Biochemist: The target is a KEOPS complex subunit from the DPANN group, possibly just one domain: MTETYTATISVKGDPEKLYECLAPEQVEYDRSSFNIKKIKDGLEFEITSKDATALRATLNAISQSLIIFEKAAKPERKTK

The starting binder is a nanobody: EVQLVESGGGLVQPGGSLRLSCAASGFTIRDYTIAWFRQAPGKEREGVSGIATRFGRPYYADSVKGRFTISSDNAKNTVYLQMNSLRPEDTAVYYCARSERYHFGPLREGDFDYWGKGTLVTVSS

Structure prediction before any mutation:
Amino acid sequence: MTETYTATISVKGDPEKLYECLAPEQVEYDRSSFNIKKIKDGLEFEITSKDATALRATLNAISQSLIIFEKAAKPERKTK
Amino acid sequence: EVQLVESGGGLVQPGGSLRLSCAASGFTIRDYTIAWFRQAPGKEREGVSGIATRFGRPYYADSVKGRFTISSDNAKNTVYLQMNSLRPEDTAVYYCARSERYHFGPLREGDFDYWGKGTLVTVSS
Repeated sequence: MTETYTATISVKGDPEKLYECLAPEQVEYDRSSFNIKKIKDGLEFEITSKDATALRATLNAISQSLIIFEKAAKPERKTK
Repeated sequence: EVQLVESGGGLVQPGGSLRLSCAASGFTIRDYTIAWFRQAPGKEREGVSGIATRFGRPYYADSVKGRFTISSDNAKNTVYLQMNSLRPEDTAVYYCARSERYHFGPLREGDFDYWGKGTLVTVSS
């Protein structure tokens, strides 16, 4: 039997800024699907994949978006 | 409250075209995923196409790729399904559905919380 692989990623942060950093058009959907839901202080990603290779690829794509979000969320330094 | 109203169904000859509309009320489509499912007589309901409207990247089932196009109009709070090169096997009741989550990839009925009543599409000579 083919196993289904699942993962959940929870991220604290401003949901609108997180959405701006997402690039879902780069994910091939034939082996994975995922959902994004608002939670109290951020977003929750629920991933379902046909195999472990597809799971890794989807996790990597989401992680790359989170790196962008982390950089954008850092406070600006003031020069005075 | 939350409503989804499908329209645009009808009788069309093979090779013809139809455009289905899903008019939403009670919520803003930008915040949701809108999808089309269809059910032919005696068959299970199947996912046809969906769009997480904020992101604009559509999903299509293999059986309709290249023939169907999903789009959204946020100003009219409406999602469209343009169906070209219609075949007799496309005959079904087409349902519009909403998911509270942004959904990407293959469509599953269990991910959708509100459903329209459906519009009948018949493809026959």

Where do they meet?

Structural biologist: The target site spans helical E16, Y19, P24 and E25, loop residues L22 and Y29, and a strand from S33 to K38. The binder's CDR2 faces the helical part through R54, F55 and R57. In CDR3, Y102 and F104 pair their backbones with target I36 and F34. Numbering is sequential, with no antibody scheme. All structures and binding changes here are computed predictions, not laboratory measurements.

Biochemist: Should swapping binder R to K at position 54 and P to R at 106 make binding worse?

Structural biologist: Yes, it should be worse. R54 normally forms a salt bridge with target E16 and leans on Y19, while P106 rests against target Y29. The variant has no reliable placement, so neither swap can be singled out. The start remains the parent sequence, the one we build on.

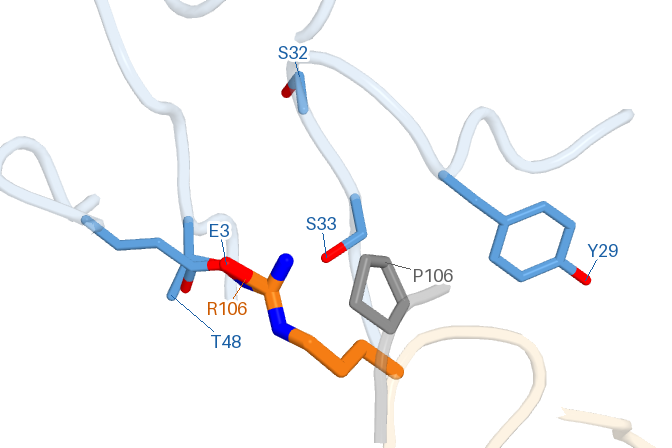
P to R at 106 near target Y29, S32 and S33, with the old side chain gray, the new one orange and target residues blue. In every panel, a dashed line is a polar contact in that particular model; only those that persist from model to model count as bonds in the text.

Biochemist: Does the variant with R to L at 54, R to L at 101 and Y to N at 102 gain or lose affinity?

Structural biologist: It loses a great deal of predicted affinity, and its pose is uncertain. Leucines cannot replace the arginines' salt bridges to target E16 and E46, and asparagine lacks the ring that lies against target Y19. Any of these could matter.

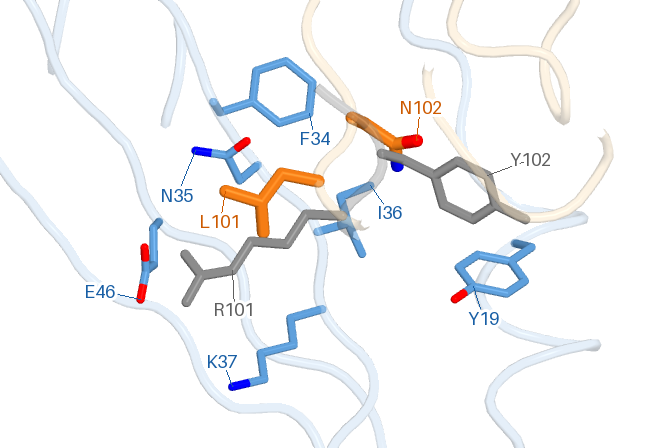
Y to N at 102 and R to L at 101, overlaid on the parent's pose near target Y19, I36, K37 and E46.

Biochemist: Could H to L at 103, G to W at 105 and P to Y at 106 weaken the interaction?

Structural biologist: Yes, severe weakening is expected. H103 hydrogen-bonds to target N35, which leucine's side chain cannot do. G105 grazes target Y29, S32 and S33, so large rings there and at 106 may crowd the surface, though no dependable pose confirms it.

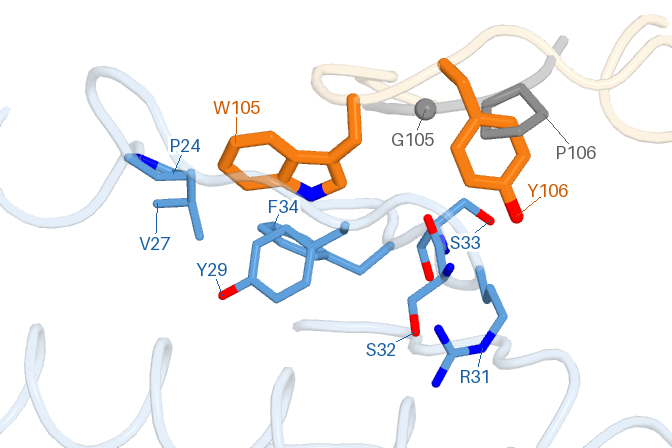
G to W at 105 and P to Y at 106 near target Y29, S32 and S33.

Biochemist: Should Y to K at 102, G to S at 105 and D to Y at 111 give a poorer binder?

Structural biologist: Yes, far poorer in the prediction, with no settled pose. The ring against target Y19 goes, as does glycine's backbone freedom, and a bulky residue replaces D111 at the fringe of target N35. Their effects cannot be separated.

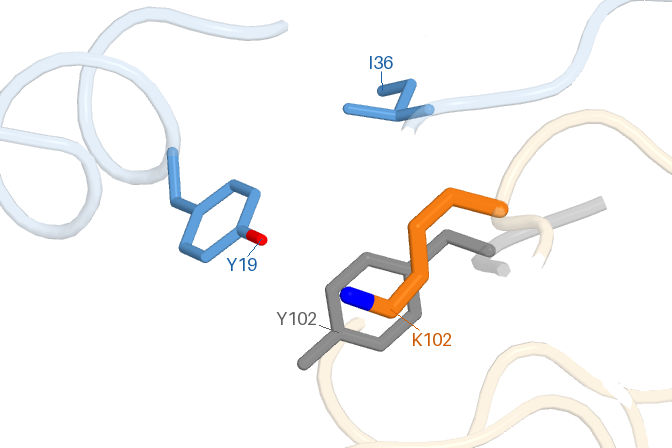
Y to K at 102, overlaid on the parent's pose beside target Y19 and I36.

Biochemist: Tell me whether F to T at 104 alone gains or loses affinity.

Structural biologist: Predicted affinity falls sharply. F104 nestles among target P24, Y29, F34 and I36. Threonine is probably too small and polar for that hydrophobic patch, and the variant cannot be placed with confidence.

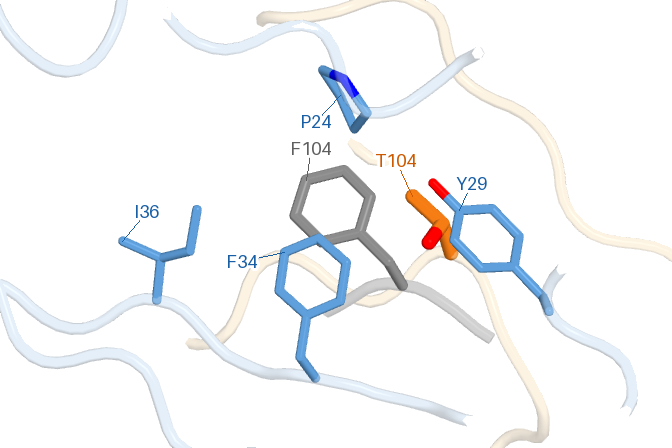
F to T at 104, overlaid on the parent's pose among target P24, Y29, F34 and I36.

Biochemist: Could R to W at 54 weaken binding?

Structural biologist: Yes, modelled binding is much weaker and the pose unresolved. Tryptophan might still lie against target Y19, but cannot form a salt bridge with E16. Arginine's charge and shape may both count here.

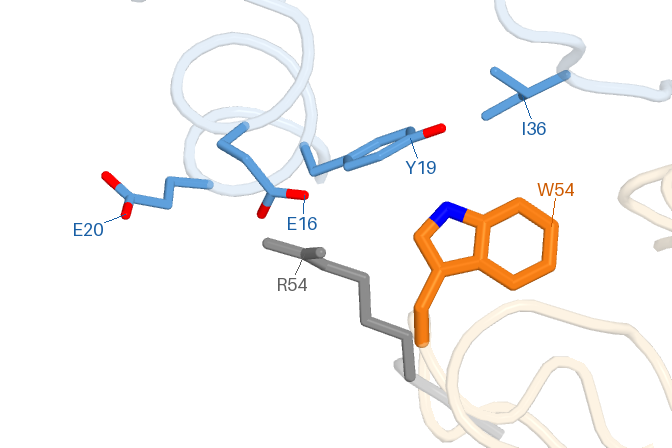
R to W at 54, overlaid on the parent's pose near target E16, Y19 and E20.

Biochemist: Should the variant with P to N at 106 bind worse than the parent sequence?

Structural biologist: No, it should bind better, and it becomes the parent sequence. Proline's contact with target Y29 goes, and asparagine only brushes S33. Elsewhere, binder R57 gains a hydrogen bond to the target's V27 backbone, R101 one to N35, and R108 a salt bridge to E46. Removing the rigid proline may let the loop settle differently.

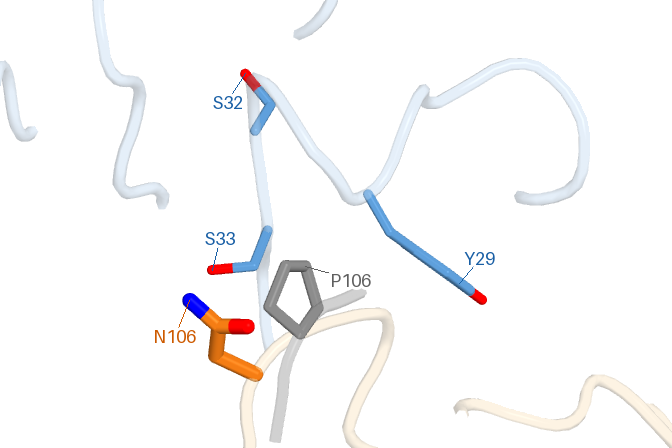
P to N at 106 near target Y29, S32 and S33.

Biochemist: Do Y to T at 59, R to H at 101 and F to K at 104 raise or lower affinity?

Structural biologist: They lower computed affinity greatly. Position 59 lets go of target Y29, and 101 keeps K37 but loses N35 and E46. K104 retains its backbone bond and contact with target F34 but leaves P24, Y29 and I36. A charge probably suits that patch poorly, though all three swaps may contribute.

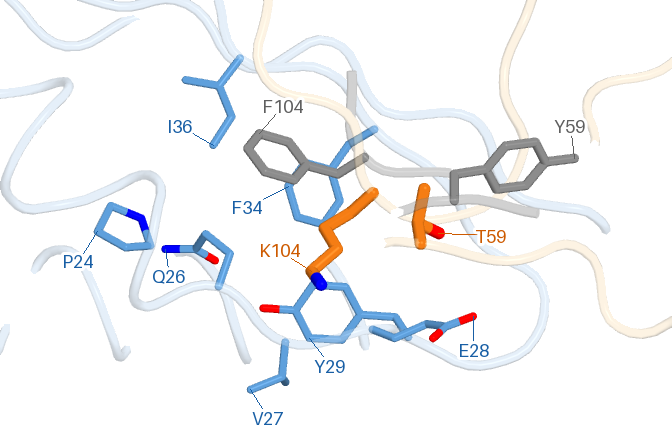
F to K at 104 and Y to T at 59 near target P24, Y29, F34 and I36.

Biochemist: Could Y to L at 59 by itself weaken the interaction?

Structural biologist: Yes, it is predicted to weaken it drastically. In this parent sequence, Y59 lies against target Y29. Leucine may be a poor substitute for the flat ring, but without a trustworthy pose that remains an inference.

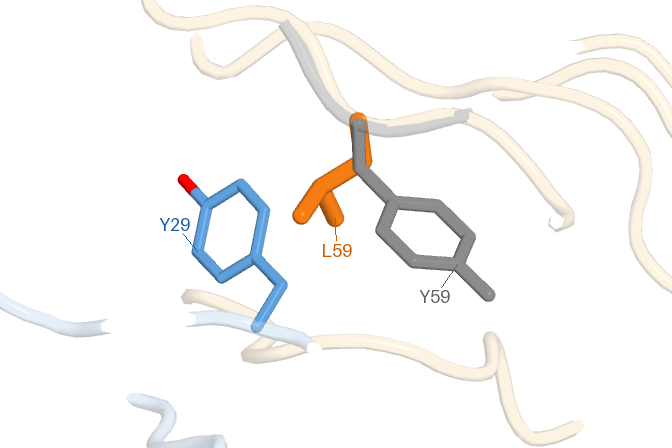
Y to L at 59, overlaid on the parent's pose beside target Y29.

Biochemist: Should we expect worse binding from R to L at 101 alone?

Structural biologist: Yes, it should be worse. Leucine still touches target N35 and K37, but loses the N35 hydrogen bond and E46 salt bridge. Binder R57 also loses its bonds to the target backbone at P24, E25 and V27. Which loss matters is unclear.

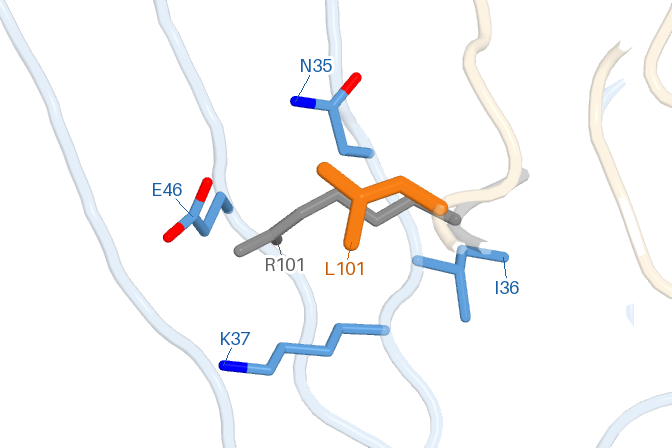
R to L at 101 near target N35, K37 and E46.

Biochemist: Does R to F at 57 with R to S at 101 gain or lose affinity?

Structural biologist: It gains a lot of predicted affinity, and both swaps enter the parent sequence. F57 trades arginine's hydrogen bonds for packing across target P24, E25 and Y29. S101 gives up the E46 salt bridge but removes a positive charge beside target K37, while binder N106 and D111 gain hydrogen bonds to N35. Better packing and less repulsion are both plausible.

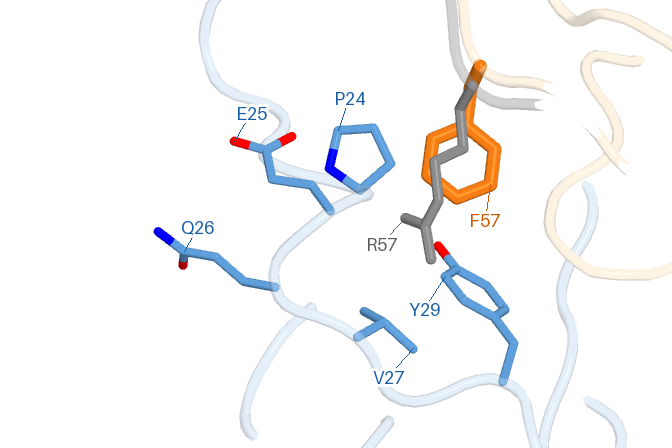
R to F at 57 near target P24, E25 and Y29.

Biochemist: Could F to L at 57 weaken that interface?

Structural biologist: Yes, computed binding is far weaker. Leucine keeps target P24 and E25 but misses Y29, and binder H103 replaces N106 in bonding to target N35. This suggests that spanning the patch takes a ring, beyond simple hydrophobicity.

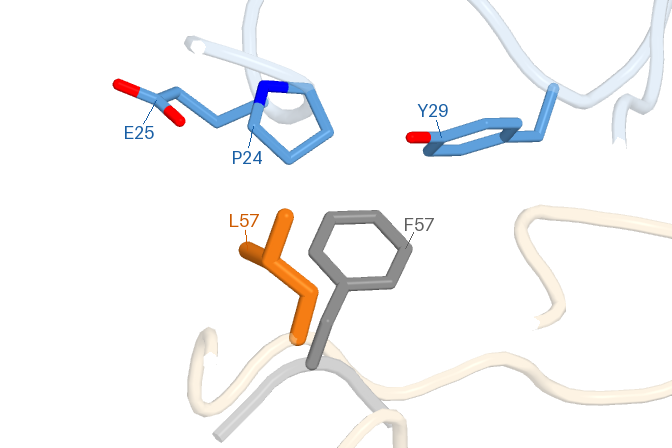
F to L at 57 beside target P24, E25 and Y29.

Biochemist: Should a variant with F to T at 57, F to Y at 104 and G to K at 105 bind worse?

Structural biologist: Yes, it should be much worse, and no clear pose emerges. It removes the ring over target P24, E25 and Y29, adds a hydroxyl at the hydrophobic patch, and puts a long charged chain near target S33. Each is a possible cause.

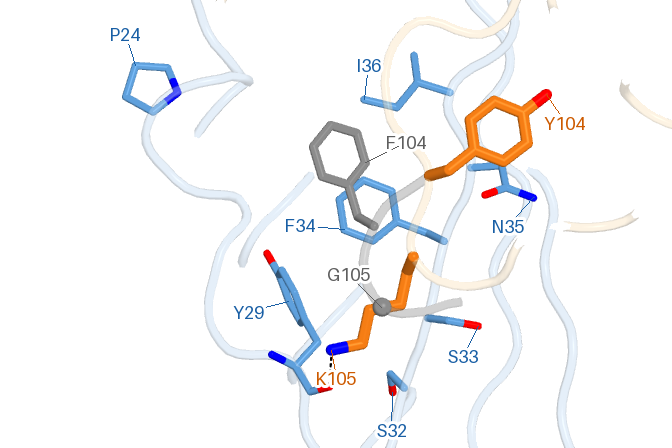
F to Y at 104 and G to K at 105 near target P24, Y29, S33 and F34.

Biochemist: Tell me whether F to W at 55, S to D at 101 and F to Y at 112 gain or lose affinity.

Structural biologist: Together they gain predicted affinity and join the parent sequence. W55 covers the same target Y19, L22 and P24 with a larger ring. D101 lies against target K37, where its negative charge may help, and 112 still makes no lasting contact. Binder H103 gains a hydrogen bond to target N35 as D111 loses one, and R108 releases target E46. No swap earns the credit alone.

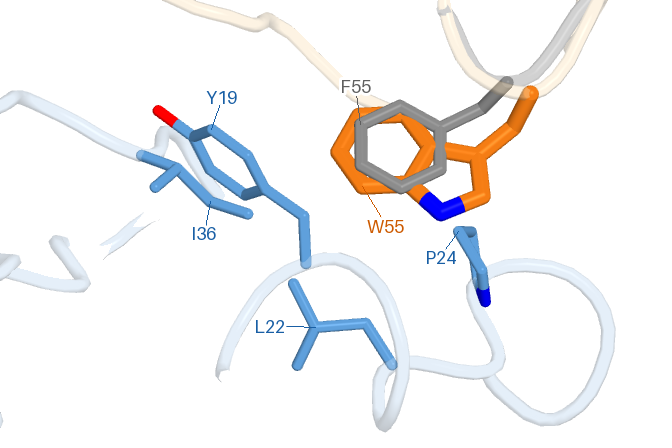
F to W at 55 near target Y19, L22 and P24.

Biochemist: Could R to V at 54, Y to L at 102 and F to Y at 104 weaken binding?

Structural biologist: Yes, a large drop is predicted, with no credible placement. Valine cannot bridge to target E16, both 54 and 102 offer less surface to target Y19, and 104 again carries a hydroxyl. Their shares are unknown.

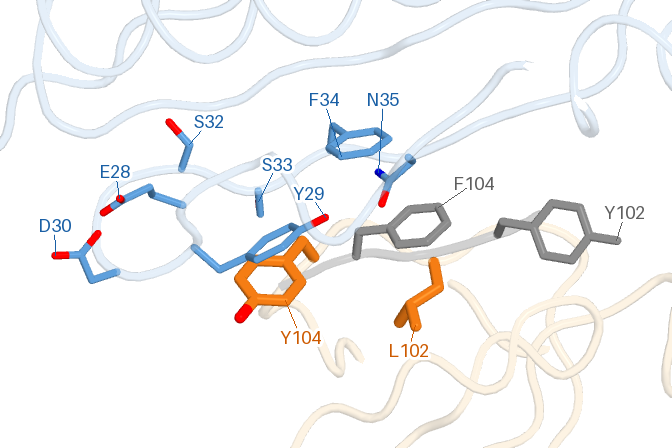
F to Y at 104 and Y to L at 102, overlaid on the parent's pose with target Y29, S33, F34 and N35.

Biochemist: Should T to V at 53, F to R at 57 and N to P at 106 make binding worse?

Structural biologist: Yes, far worse as modelled. Position 53 stays off the target. R57 recovers hydrogen bonds but gives up packing against target P24, and proline cannot make N106's bonds to target S33 and N35. Renewed contact between binder Y59 and target Y29 apparently does not compensate.

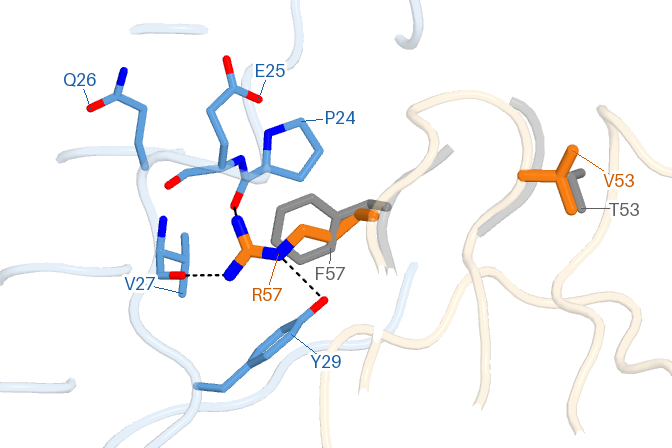
F to R at 57 and T to V at 53 with target P24, E25, V27 and Y29.

Biochemist: Does the variant with F to I at 57, Y to F at 102 and H to Y at 103 gain or lose affinity?

Structural biologist: It is expected to lose heavily. Isoleucine misses target Y29, as leucine does. F102 preserves tyrosine's contacts, but Y103 loses the hydrogen bond to target N35, and N106 its bond to S33. These losses may outweigh binder D101's new bond to the target's K38 backbone.

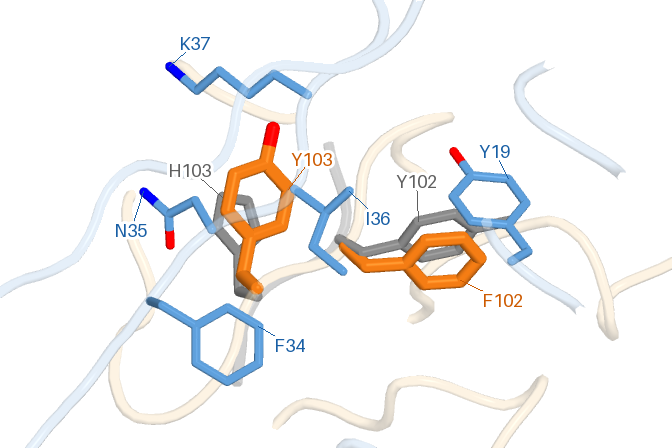
Y to F at 102 and H to Y at 103 near target Y19, N35 and I36.

Biochemist: Which design comes out best overall?

Structural biologist: The one carrying W55, F57, D101, N106 and Y112. Its modelled interface is confident, and it is predicted to bind far better than the start: EVQLVESGGGLVQPGGSLRLSCAASGFTIRDYTIAWFRQAPGKEREGVSGIATRWGFPYYADSVKGRFTISSDNAKNTVYLQMNSLRPEDTAVYYCARSEDYHFGNLREGDYDYWGKGTLVTVSS

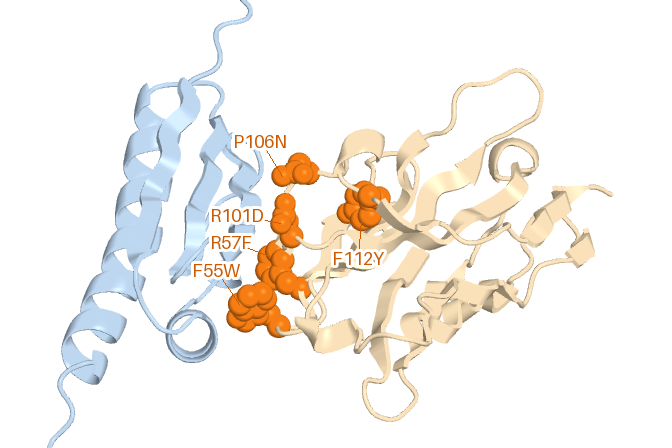
The whole final complex, with the target pale blue, the binder pale orange and side chains that differ from the start as orange spheres.

Biochemist: So what does this target want from a binder?

Structural biologist: The predictions favor aromatic rings around target P24 and Y29. Single swaps support phenylalanine at binder 104 and 57, and tyrosine at 59, although its contact varies between designs. They also favor keeping R54 against target E16 and Y19. W55 fits beside it, but is supported only in combination.

Along the target strand, the favored design pairs backbones through Y102 and F104, and offers polar H103 and N106 to target N35 and S33. A small or acidic residue at 101 appears to suit target K37, again only alongside other swaps.

The predictions argue against aliphatic replacements for the rings at 57 and 59, a small polar residue at 104, tryptophan at 54, leucine at 101 and proline at 106. Tyrosine or lysine at 104 and replacements for G105 are suspect too, though none appears alone.